# Mutations at an antibody interface with a YDG domain-containing protein

The surface covered by this antibody Fv consists mostly of loops on a YDG domain-containing protein from Polynucleobacter paneuropaeus. It mixes polar and acidic side chains with aliphatic ones. All structures and binding effects described here are computed estimates that await experimental confirmation.

Target sequence: TLTVTGSTAVDKVYDGSLTVTISGGSLVGVVGTDDVSLNQAGNFSQTNVGLNLVVTAANTLSGAAAGNYTITQPTDLTASITPK

Starting Fv: VH: EVKLHQSGAELVNPGASVKISCKAPGYTSSSYVIEWVKQRPGHGLEWIGEIRMYNLETNYNEKFKDKATFTADTSSNTAYMQLSSLTSDDSAVYYCAKGPRIYWGQGTTVTVSS VL: DIELTQSPSSMYASLGERVTITCKASQDIHDNLNWFQQKPGKSPKTLIYHTDNLLDGVPSRFSGSGSGQDYSLIISSLEFEDMGIYYCLQNLELPLTFGGGTKLELK

Numbering is sequential along each chain, and antibody residues are marked heavy or light. The light chain lies along the target's loop from Gln46 to Leu51, while the heavy chain surrounds target Asn52 and reaches Asp11 and the stretch from Asp76 to Thr78. Each step modifies the running best, initially the starting Fv.

## Heavy E35H and heavy R101W

Heavy Glu35 in CDR-H1 hydrogen-bonds to target Asn52, and heavy Arg101 in CDR-H3 rests against Val54. For the E35H and R101W variant, we would expect binding on par with the running best's, which stays in place. The histidine only grazes Asn52 and the tryptophan finds no stable partner. New packing by heavy Ser31 and Lys98 may offset these losses.

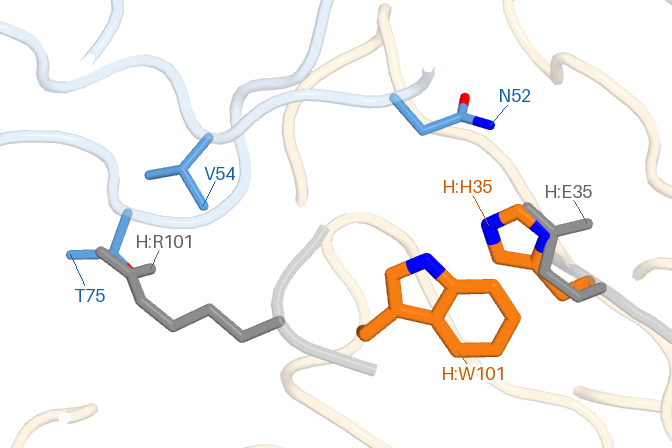
Heavy E35H and R101W near target Asn52 and Val54, with old side chains gray, new ones orange and target residues blue. The close-ups each come from a single predicted structure, whose polar contacts are dashed; only those that persist from model to model count as bonds in the text.

## Light N32Q

Light Asn32 in CDR-L1 hydrogen-bonds to target Gln46 and the backbone of Val49. In terms of predicted binding, N32Q makes the antibody inferior to the running best, and it is set aside. Glutamine keeps both bonds and adds packing on Gly50, but heavy Glu35 loses its bond to Asn52 and light His30 leaves Asn48. The longer side chain may shift how the Fv sits.

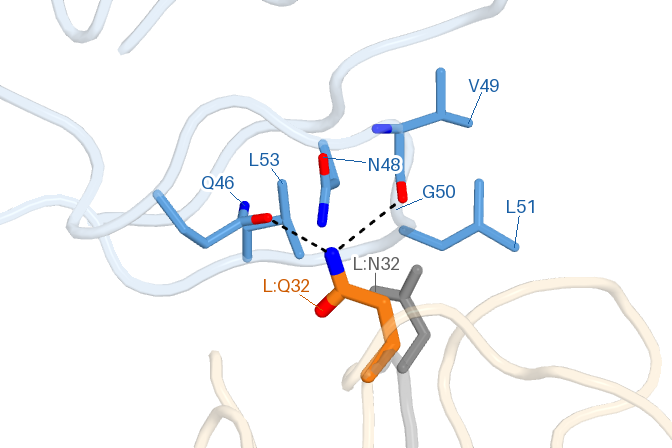
Light N32Q beside target Gln46, Val49 and Gly50.

## Heavy S31R and light N32H

Heavy Ser31 in CDR-H1 touches target Leu77 and hydrogen-bonds to the backbones of Ala9 and Thr78, while light Asn32 holds Gln46 and Val49. Checked in silico, S31R with N32H looks like a severe downgrade and is dropped. No reliable bound arrangement emerges. Either larger side chain could crowd a close contact, but their effects cannot be separated.

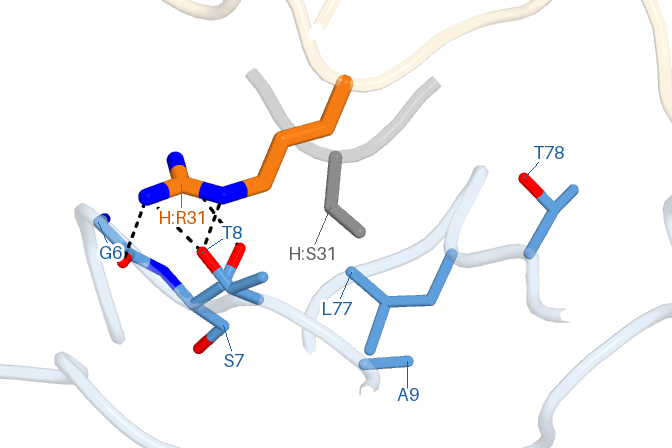
Heavy S31R near target Ala9, Leu77 and Thr78.

## Light N32Q and light L96A

This step pairs N32Q, at the contact with target Gln46 and Val49, with L96A in CDR-L3, where the leucine just brushes target Leu51. We would expect much weaker binding than the running best's, so neither is kept. The complex cannot be modelled with confidence. Since N32Q alone costs less, light Leu96 may provide structural support that its slight target contact conceals.

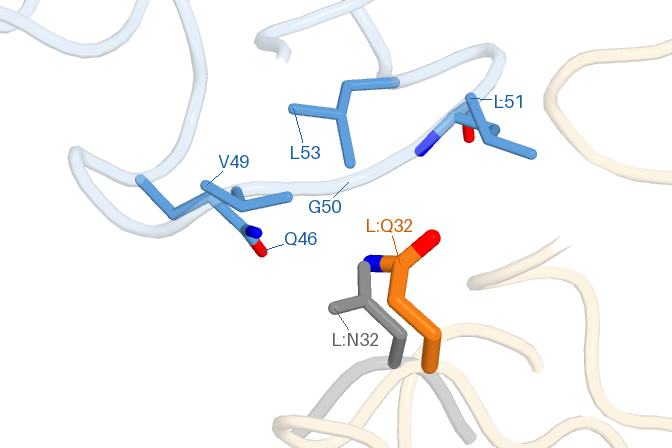
Light N32Q beside target Gln46, Val49 and Leu51.

## Heavy G99S

Heavy Gly99 in CDR-H3 has no persistent contact with the target. G99S is predicted to make the antibody a superior binder, and it becomes the running best. Serine packs against target Asn52 and heavy Pro100 gains Leu77, although light Asn32 loses its bond to Gln46. A small side chain plausibly fills a gap and steadies a loop that glycine leaves flexible.

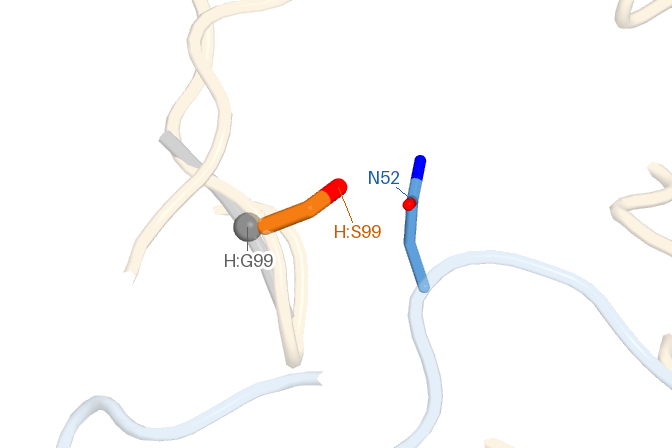
Heavy G99S next to target Asn52.

## Light N32V and light N91F

Light Asn32 now bonds only to the backbone of target Val49, and light Asn91 in CDR-L3 grips the Leu51 backbone through both its main chain and its side chain. In silico, N32V with N91F looks like a large downgrade and is discarded. Valine merely packs on Gly50, and phenylalanine retains only the main-chain bond. Neither side chain can hydrogen-bond, which probably leaves the target's backbone unsatisfied.

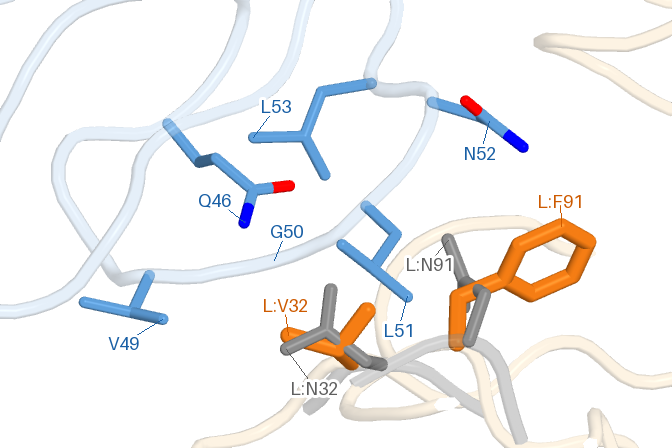
Light N32V and N91F along target Val49, Gly50 and Leu51.

## Heavy T28R and light H30L

In the running best, heavy Thr28 in CDR-H1 grazes target Asp76, and light His30 in CDR-L1 lies against Asn48 and Val49. For the T28R and H30L variant, we would expect stronger binding, and both mutations are carried forward. Arginine only skims target Thr3, while leucine packs on Asn48. These contacts do not explain the gain.

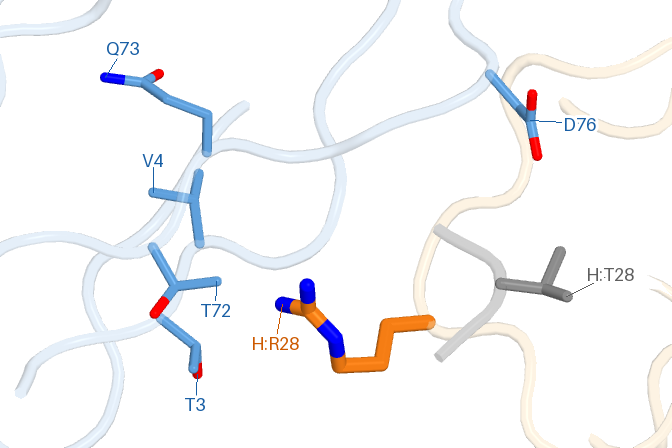
Heavy T28R near target Thr3 and Asp76.

## Heavy R28D

R28D reverses the charge of heavy Arg28, which has only that marginal contact with target Thr3. Predicted binding is on par with the running best's, and arginine stays. Aspartate makes no lasting contact, suggesting that charge matters little at this edge of the interface.

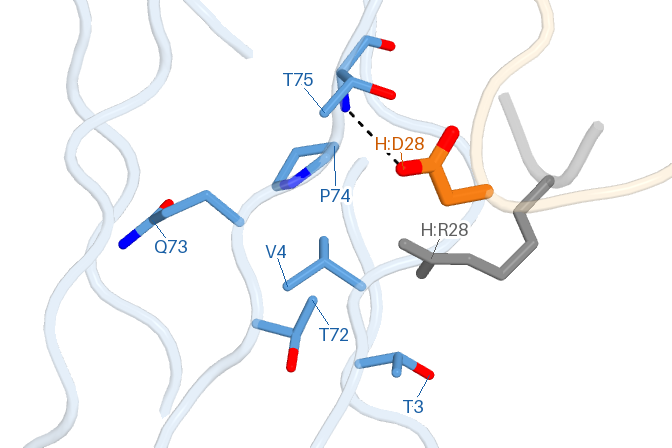
Heavy R28D near target Thr3 and Val4.

## Heavy S29F and heavy P100I

Heavy Ser29 in CDR-H1 lightly touches target Ser7, Thr75 and Leu77, whereas heavy Pro100 in CDR-H3 nestles against Val54, Asp76, Leu77 and Thr78. Checked computationally, S29F with P100I looks like a downgrade and is not adopted. Phenylalanine just reaches Gly6, isoleucine holds no steady contact, and heavy Arg101 loses a salt bridge to Asp76. Proline's ring may both fit this surface and shape the loop, though S29F could share responsibility.

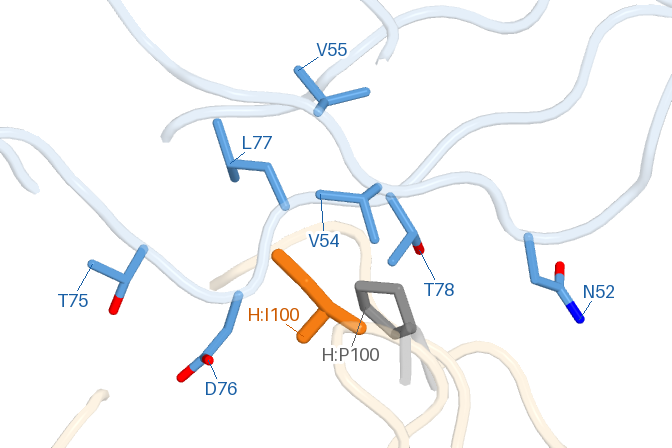
Heavy P100I beside target Val54, Asp76, Leu77 and Thr78.

## Light N32Q and light L94Y

Light Asn32 bonds to the backbone of target Val49, and light Leu94 in CDR-L3 packs on Leu51. With N32Q and L94Y, we would expect stronger binding, and this variant becomes the running best. Glutamine keeps the backbone bond, recovers Gln46 and packs on Val49 and Gly50. Tyrosine stays on Leu51, and light Leu30 gains a backbone hydrogen bond to Asn48. Because N32Q alone was unfavorable earlier, the gain may come from tyrosine, the pairing or the intervening mutations.

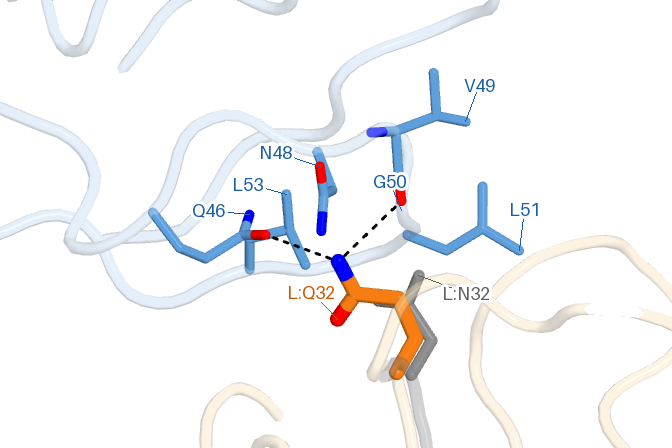
Light N32Q among target Gln46, Asn48, Val49 and Gly50.

## Heavy R28D and light L92V

Heavy Arg28 now has no stable target contact, and light Leu92 in CDR-L3 rests on target Val49. R28D with L92V is predicted to leave the antibody level with the running best, which is retained. Aspartate barely reaches Asp76, and valine still packs on Val49, so a shorter aliphatic side chain appears sufficient.

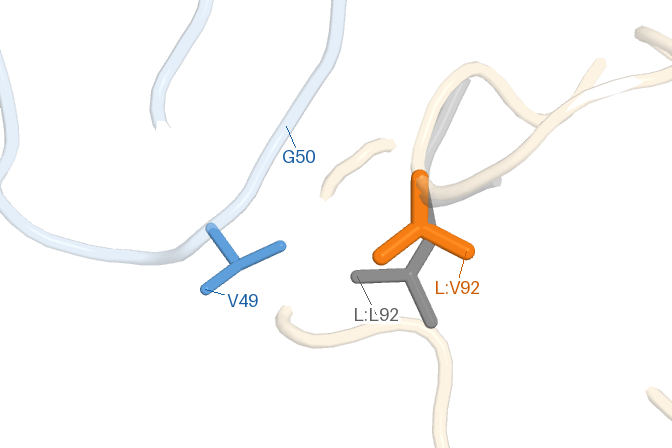
Light L92V beside target Val49 and Gly50.

## Heavy S99N and light Y94W

Heavy Ser99 packs on target Asn52, and light Tyr94 on Leu51. In silico, S99N with Y94W looks like a downgrade, and both are left behind. Each replacement keeps its partner, so the contacts offer no explanation. Extra bulk at either site is one possibility.

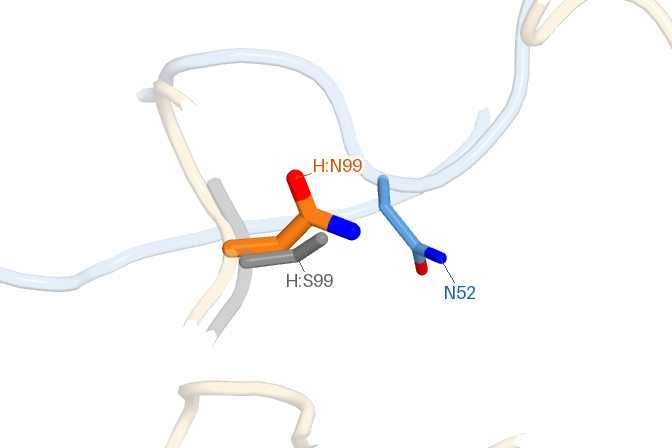
Heavy S99N next to target Asn52.

## Heavy K98R and heavy S99A

In CDR-H3, heavy Lys98 packs on target Asp76 and forms a salt bridge with it, while heavy Ser99 meets Asn52. For K98R with S99A, we would expect comparable binding, and the running best stands. Arginine preserves both interactions with Asp76, and alanine brushes Asn52 and Thr78. Either positive side chain seems to serve, and the serine hydroxyl may be dispensable.

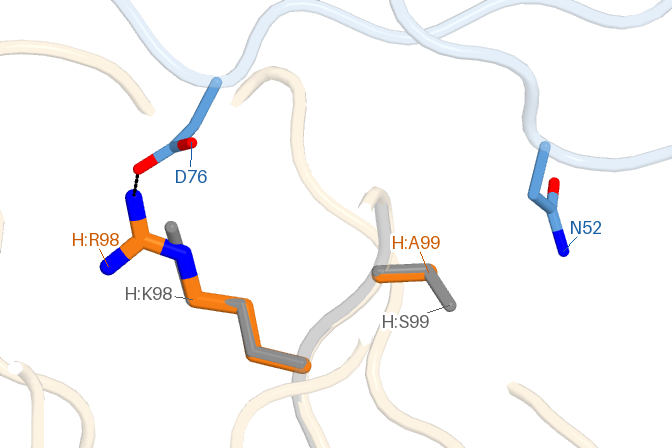
Heavy K98R and S99A near target Asp76 and Asn52.

## Heavy R101E and light Y49D

Heavy Arg101 forms a salt bridge with target Asp76 and shares the Val54 surface with light Tyr49, a framework residue. R101E with Y49D is predicted to give an inferior binder and is not taken forward. Glutamate brings negative charge close to Asp76, and aspartate hardly touches Val54. Repulsion and lost hydrophobic cover probably both contribute.

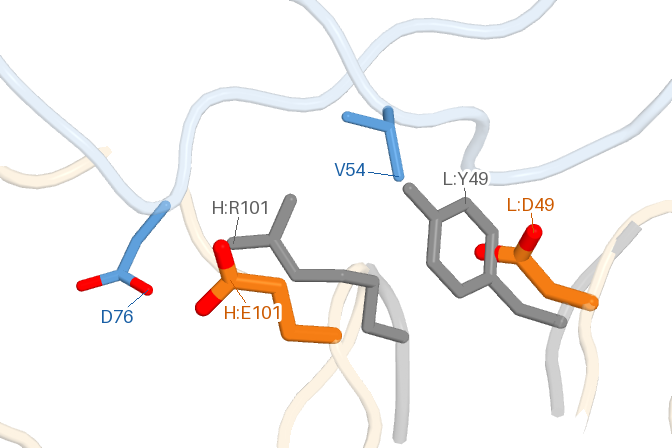
Heavy R101E and light Y49D near target Val54 and Asp76.

## Light Q32S and light N91G

Light Gln32 engages target Gln46, Val49 and Gly50, and light Asn91 holds the Leu51 backbone. Checked computationally, Q32S with N91G looks like a major downgrade, leaving the running best unchanged. Serine only grazes Val49 and Gly50, glycine keeps just the main-chain bond, and light Leu30 loses its bond to Asn48. Serine is probably too short, and glycine has no side chain to offer.

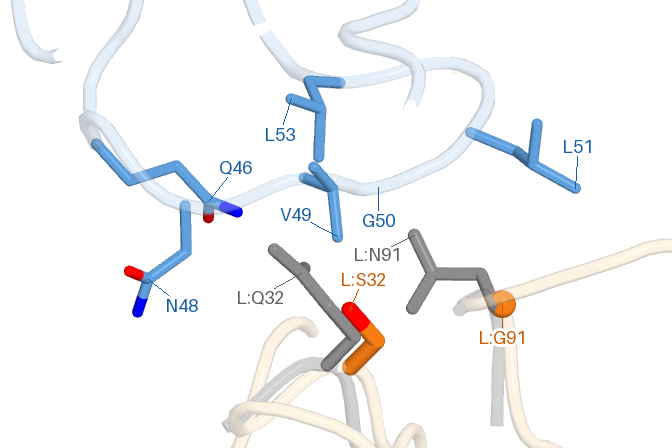
Light Q32S and N91G along the target loop from Gln46 to Leu51.

## What the target asks of a binder

The best design carries heavy T28R and G99S with light H30L, N32Q and L94Y. It is predicted to bind far better than the starting Fv, through a confidently modelled interface.

Final Fv: VH: EVKLHQSGAELVNPGASVKISCKAPGYRSSSYVIEWVKQRPGHGLEWIGEIRMYNLETNYNEKFKDKATFTADTSSNTAYMQLSSLTSDDSAVYYCAKSPRIYWGQGTTVTVSS VL: DIELTQSPSSMYASLGERVTITCKASQDILDQLNWFQQKPGKSPKTLIYHTDNLLDGVPSRFSGSGSGQDYSLIISSLEFEDMGIYYCLQNLEYPLTFGGGTKLELK

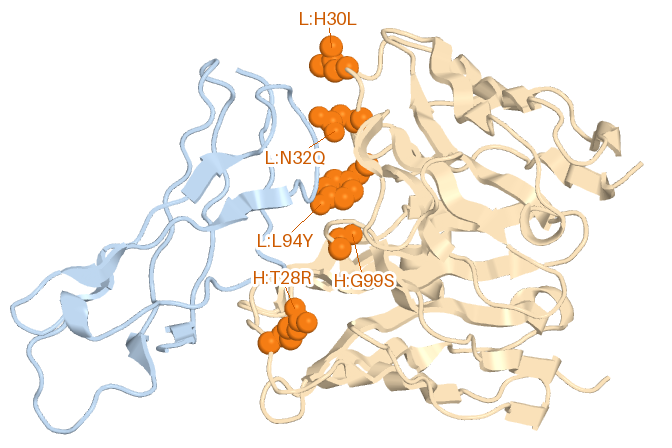
The final complex, with the target pale blue, the antibody pale orange and side chains that differ from the start as orange spheres.

The predictions favor amide side chains at light 32 and 91 to hydrogen-bond with the backbone of target Val49 and Leu51. Around them, light Leu30 covers Asn48, leucine or valine at light 92 covers Val49, and light Tyr94 covers Leu51.

On the heavy chain, they favor a small side chain at 99 against target Asn52, which also bonds to heavy Glu35 and Glu50. Proline at heavy 100 and positive residues at heavy 98 and 101 suit the surface around target Asp76, while heavy Arg52 pairs with Asp11. Heavy 28 tolerates either charge.

Although the evidence comes from paired mutations, the predictions argue against removing the amides at light 32 and 91, placing acidic residues near target Asp76 and Val54, enlarging heavy Ser31 or trimming light Leu96.